Engineer: The target is a flavin reductase like domain-containing protein from Actinomycetes.

Target sequence: MDDLRERGEGLTMDVDFRDMMASFPTGVSVVTAQHANAAPWGMTCSALCSLSMNPSTLLVCLRTESPTLQAAVRSGGFAVNLLHGDAQGVASLFASGAPDRFDRVLWRPTLHTRSPALVEAAHAVADCVVERTHPAGDHVIVIGAVRSVERLRSDSALLYGFRQYGQWSSTAPAIA

Starting minibinder: GPEFSHEELQAKVAEARRRVEAMPDTKSADYKIARWLVEAAEEFLEEGDADDVLEAVESSLRLIADILERNA

Analyst: However plausible they look, the structures and binding effects discussed here are all computed predictions, not measurements.

Engineer: I need a binder at least as good as the starting design, our parent. Does E39L/R70Q clear that bar?

Analyst: No, it is predicted to fall far short. In the parent, binder E39 forms a salt bridge with target R74, while binder R70 hydrogen-bonds to the target's T133 backbone and H134, and rests against that histidine. The variant has no reliable bound structure. Leucine cannot form the salt bridge, and glutamine is shorter than arginine, so either substitution could be responsible.

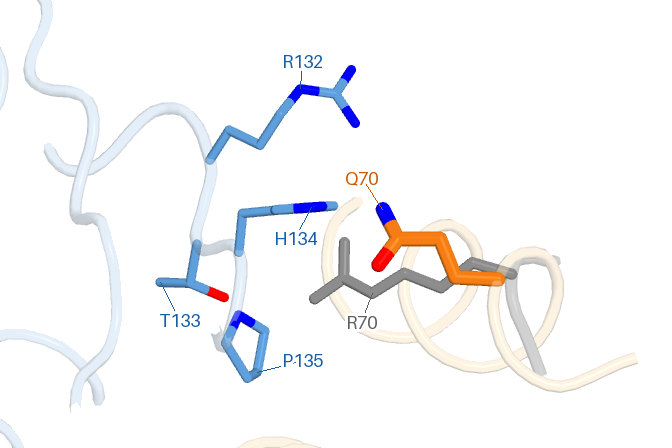
Binder R70Q is shown with the old side chain gray, the new one orange, and target R132, T133, H134 and P135 blue. The close-ups each come from a single predicted structure, whose polar contacts are dashed; the text counts only contacts that most of the models share.

Engineer: Does A29T/E43Y improve binding to the target?

Analyst: No, it makes predicted binding much worse. Binder A29 sits against target P135, and binder E43 hydrogen-bonds to target H35 and pairs with the charge of target R74. The variant cannot be placed with confidence. Threonine may crowd the proline and tyrosine gives up the negative charge, but their effects cannot be separated.

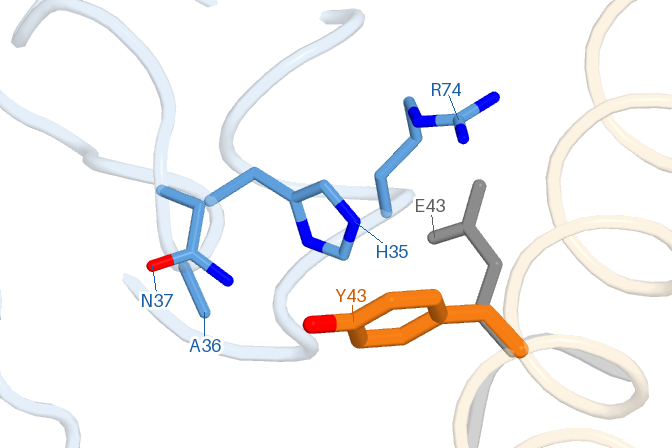
Binder E43Y is overlaid on the parent's pose beside target H35, A36, N37 and R74.

Engineer: Describe the change in predicted affinity resulting from F44L.

Analyst: Predicted affinity holds about steady, and the parent stays. Binder F44, in helix 2, only grazes target R74 and S75, and leucine makes no lasting contact. Binder R70 also stops resting against target H134. The aromatic ring appears to contribute little.

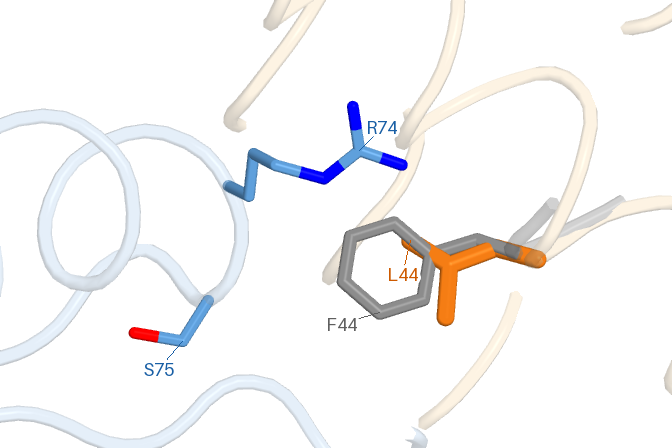
Binder F44L is shown with target R74 and S75.

Engineer: Pick the word for the binding of F44L/L63Y: stronger or weaker?

Analyst: Much weaker, by prediction. Binder L63, in helix 3, lightly brushes the target strand at V130, E131 and R132, and the variant has no dependable binding arrangement. Since F44L alone is roughly neutral, suspicion falls on L63Y, whose larger ring may fit poorly beside that strand.

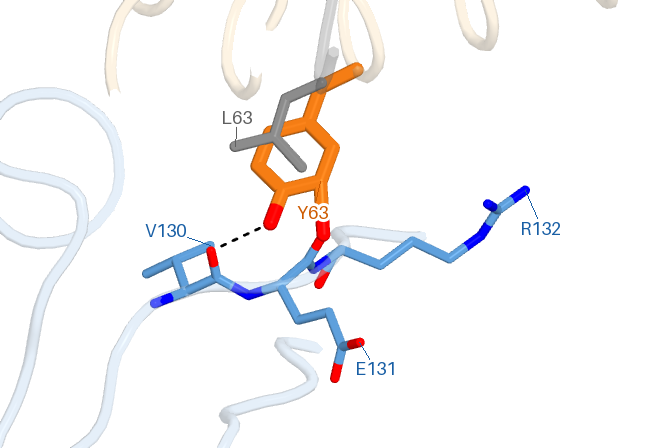
Binder L63Y is shown with target V130, E131 and R132.

Engineer: Would A40D/R62N be considered an affinity-maturing change?

Analyst: No, it sharply erodes predicted affinity. Binder A40 lies against target R74, while binder R62 forms a salt bridge with target E131 and hydrogen-bonds to its backbone. The variant's contacts are uncertain. Aspartate may be too large or polar for the alanine's spot, and asparagine lacks arginine's reach and charge, but neither is isolated here.

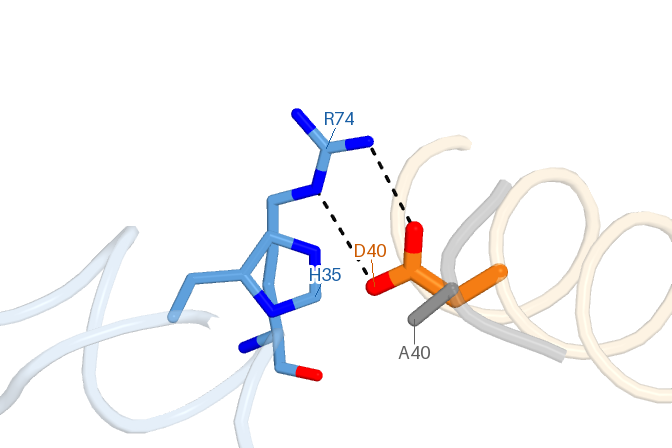
Binder A40D is shown with target H35 and R74.

Engineer: Does I33V weaken or strengthen the binder's grip on the target?

Analyst: It greatly weakens the predicted grip. Binder I33, in helix 2, nestles against target V73 and V140. Valine keeps V73 but touches target T133 instead of V140. Elsewhere, binder A29 loses target P135, and binder R70 comes near the like charge of target R132. Isoleucine's extra carbon seems necessary to span this hydrophobic patch.

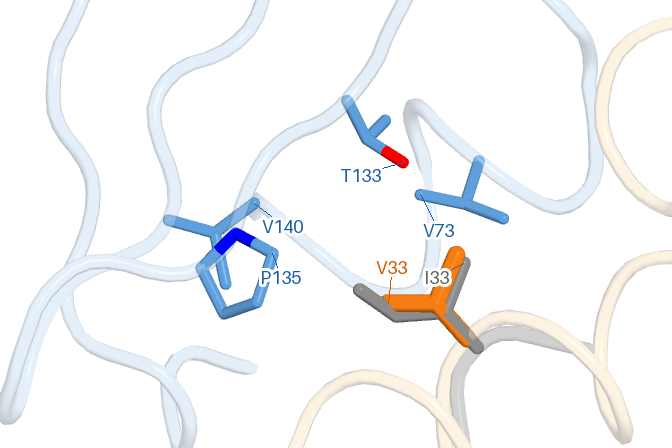
Binder I33V is shown with target V73, T133, P135 and V140.

Engineer: Is the A29Y variant at least as good as the parent?

Analyst: No, its predicted binding falls far short. The methyl group of binder A29 fits against target P135, whereas with tyrosine no trustworthy complex emerges. The likely reading is that this spot has no room for a large ring.

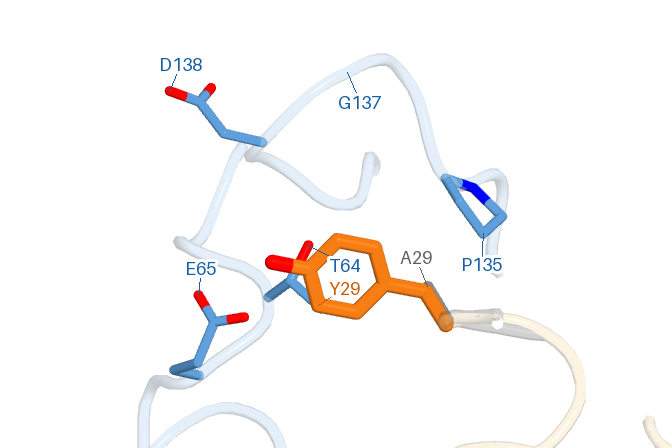
Binder A29Y is overlaid on the parent's pose near target T64, E65, P135, G137 and D138.

Engineer: Does V53N/S60H improve binding?

Analyst: Yes, predicted binding improves, and this variant becomes the parent. Neither V53 nor S60, both in binder helix 3, has a steady target contact. N53 still has none, but H60 hydrogen-bonds to the backbone of target R74. Meanwhile, binder R62 loses its salt bridge and hydrogen bond to target E131, and binder R70 no longer leans on target H134. Histidine's longer reach plausibly helps, though the gain belongs to the pair.

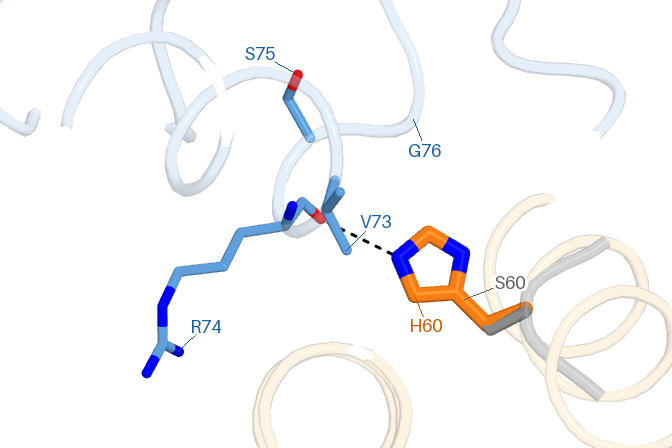
Binder S60H is shown with target V73, R74, S75 and G76.

Engineer: What happens to predicted affinity with A40E?

Analyst: It falls steeply. Binder A40 tucks against target R74, and the glutamate variant finds no convincing placement. An acid beside arginine might look attractive, but this result, consistent with the variant containing A40D, suggests that a close fit matters more here than complementary charge.

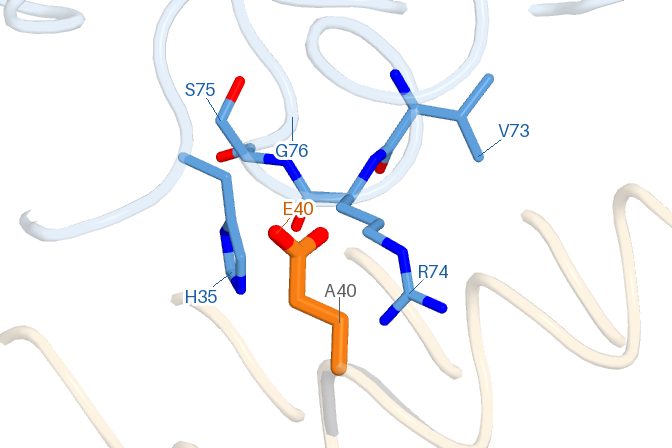
Binder A40E is overlaid on the parent's pose near target H35, V73, R74, S75 and G76.

Engineer: Stronger or weaker: which describes A29V/D66L?

Analyst: Far weaker in predicted binding. In the parent, binder A29 meets target P135, and binder D66 forms a salt bridge with target R132. How the variant would sit is unclear. Valine adds bulk where tyrosine already fares badly, and leucine removes the charge, so both may contribute.

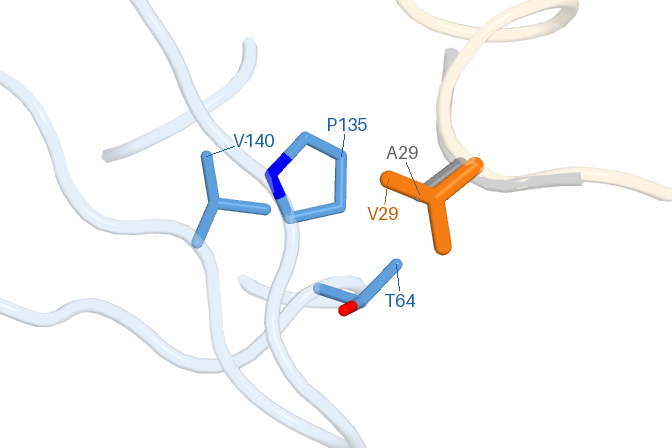
Binder A29V is overlaid on the parent's pose beside target T64, P135 and V140.

Engineer: Would I33V mature affinity now that the parent carries V53N/S60H?

Analyst: No, it again erodes predicted affinity severely. The parent's I33 still spans target V73 and V140, and this time the valine variant cannot be reliably positioned. The helix 3 substitutions apparently do not compensate for the shorter side chain.

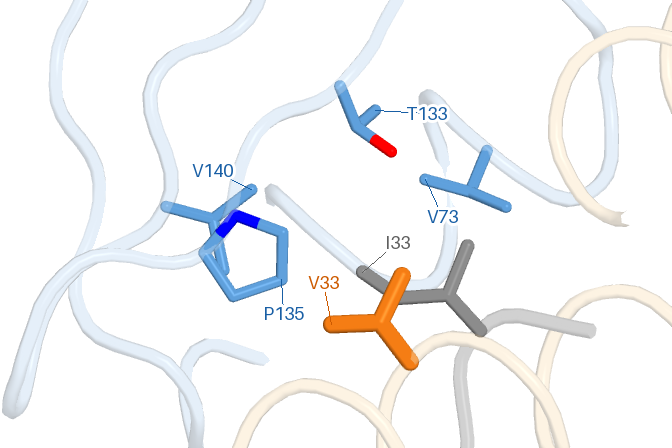
Binder I33V is shown among target V73, T133, P135 and V140.

Engineer: Does L37E/R70N tighten or loosen the grip?

Analyst: It loosens the modelled grip greatly. Binder L37 covers target V73, and binder R70 hydrogen-bonds to the target's T133 backbone, although it lies near the positive target R132. No credible bound structure shows the new contacts. Placing a charge against valine is probably costly, and asparagine may not reach the backbone, but the blame cannot be divided.

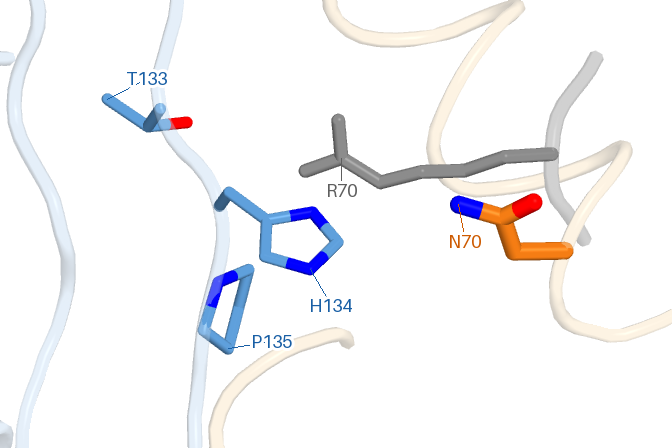
Binder R70N is shown with target T133, H134 and P135.

Engineer: I need to at least match the parent. Does L37I/L63F manage that?

Analyst: No, it is predicted to fall short. Binder I37 keeps leucine's contact with target V73. Binder F63 settles against target V130, R132 and T133, a strand that L63 only skims. However, binder E39 loses its salt bridge with target R74. The added packing may come at the expense of that pairing, though either substitution could cause the shift.

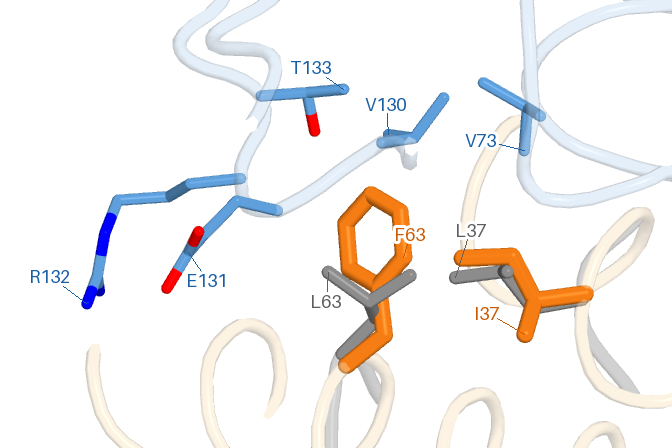
Binder L37I/L63F is shown with target V73, V130, E131, R132 and T133.

Engineer: Does E47A improve binding to the target?

Analyst: Yes, it is predicted to, and E47A joins V53N/S60H in the parent. Neither glutamate nor alanine at this binder helix 2 position makes a steady target contact, so the contacts do not explain the gain. Alanine's preference for helices is one possible reason.

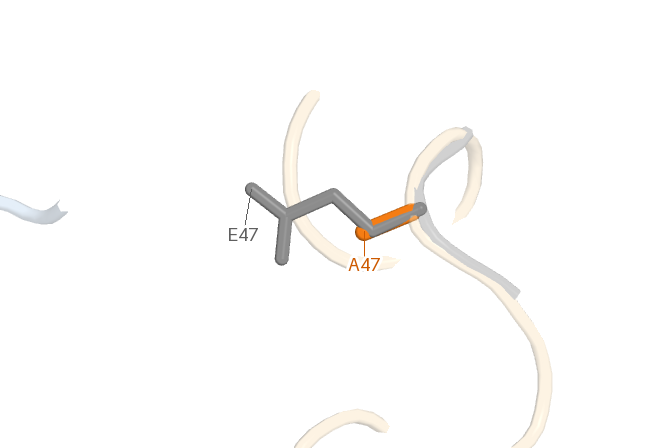
Binder E47A is shown with no target residue close enough to draw.

Engineer: Describe how predicted affinity responds to I33T/D66Q.

Analyst: It drops a long way. Binder I33 lies across target V73 and V140, while binder D66 now only brushes target R132. The variant's placement is unresolved. Given the I33V results, the smaller, more polar threonine is the likelier cause, although D66Q cannot be cleared.

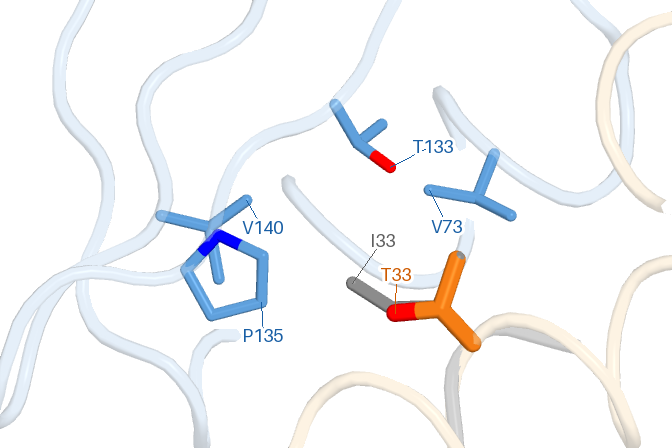
Binder I33T is overlaid on the parent's pose with target V73, T133, P135 and V140.

Engineer: Is binding stronger or weaker with E39K/L63F?

Analyst: It is expected to be much weaker. In the parent, binder E39 pairs with target R74 and binder L63 rests on target E131. The variant yields no dependable complex. Lysine could turn attraction to the arginine into repulsion, and phenylalanine may crowd the strand, but their shares are unknown.

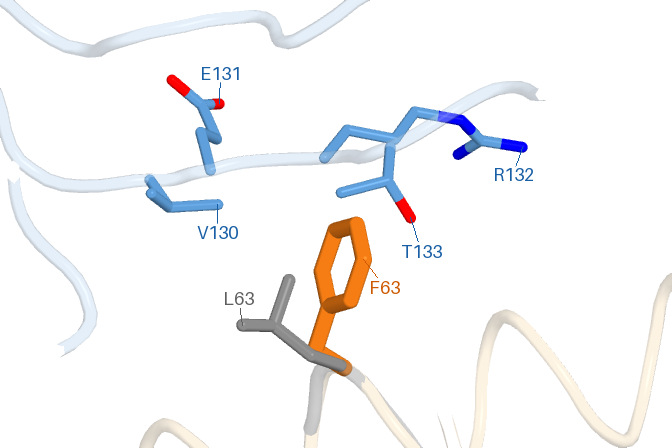
Binder L63F is overlaid on the parent's pose beside target V130, E131, R132 and T133.

Engineer: Would A11E count as affinity maturation?

Analyst: No, predicted affinity stays essentially flat, so the parent is kept. Binder position 11 lies in helix 1, and neither alanine nor glutamate there consistently touches the target, which probably explains why the charge is tolerated.

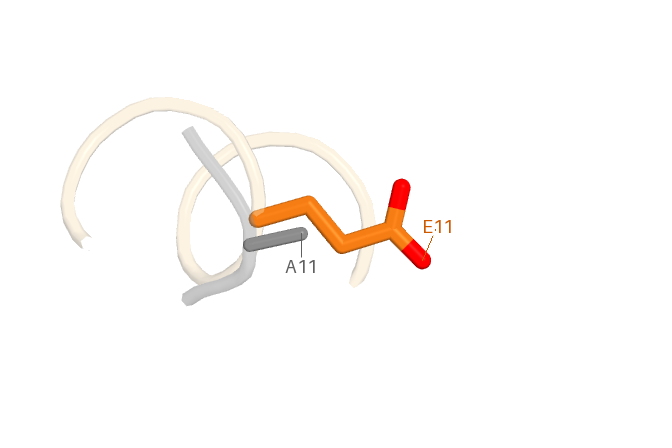
Binder A11E is shown with no target residue near enough to include.

Engineer: Which design is best overall?

Analyst: The one carrying E47A/V53N/S60H, which has a confidently modelled interface and is predicted to bind far better than the starting design.

Final sequence: GPEFSHEELQAKVAEARRRVEAMPDTKSADYKIARWLVEAAEEFLEAGDADDNLEAVESHLRLIADILERNA

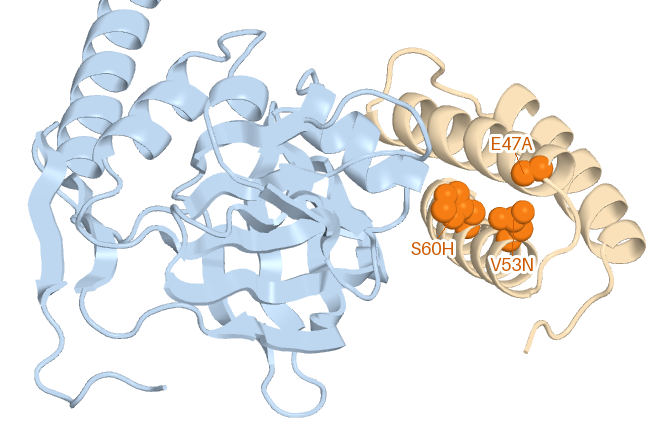
The whole final complex is shown with the target pale blue, the binder pale orange and the E47A/V53N/S60H side chains as orange spheres.

Engineer: What does this target want from a binder?

Analyst: The predictions favor a hydrophobic face on binder helix 2. I33 spans target V73 and V140, L37 meets V73, and the broad ring of W36, never varied here, covers target L69, Q70, V73 and R74. Small side chains suit binder positions 29 and 40, against target P135 and R74 respectively. Charged residues border this face: binder E39 and E43 pair with target R74, E43 also hydrogen-bonds to target H35, binder K32 pairs with target E65, and binder D30 rests on target P135.

On helix 3, the favored design uses H60 and R70 to hydrogen-bond to the target backbone at R74 and T133, with L63 against target E131. It also carries N53 and A47, which have no steady target contact, and it does without the starting salt bridges from binder R62 and D66.

The predictions argue most directly against shortening binder I33, placing a large ring at 29 or putting glutamate at 40. Less directly, through paired substitutions, they discourage aromatic residues at 63, a charge at 37, shortening R70 and giving up the acids at 39 and 43.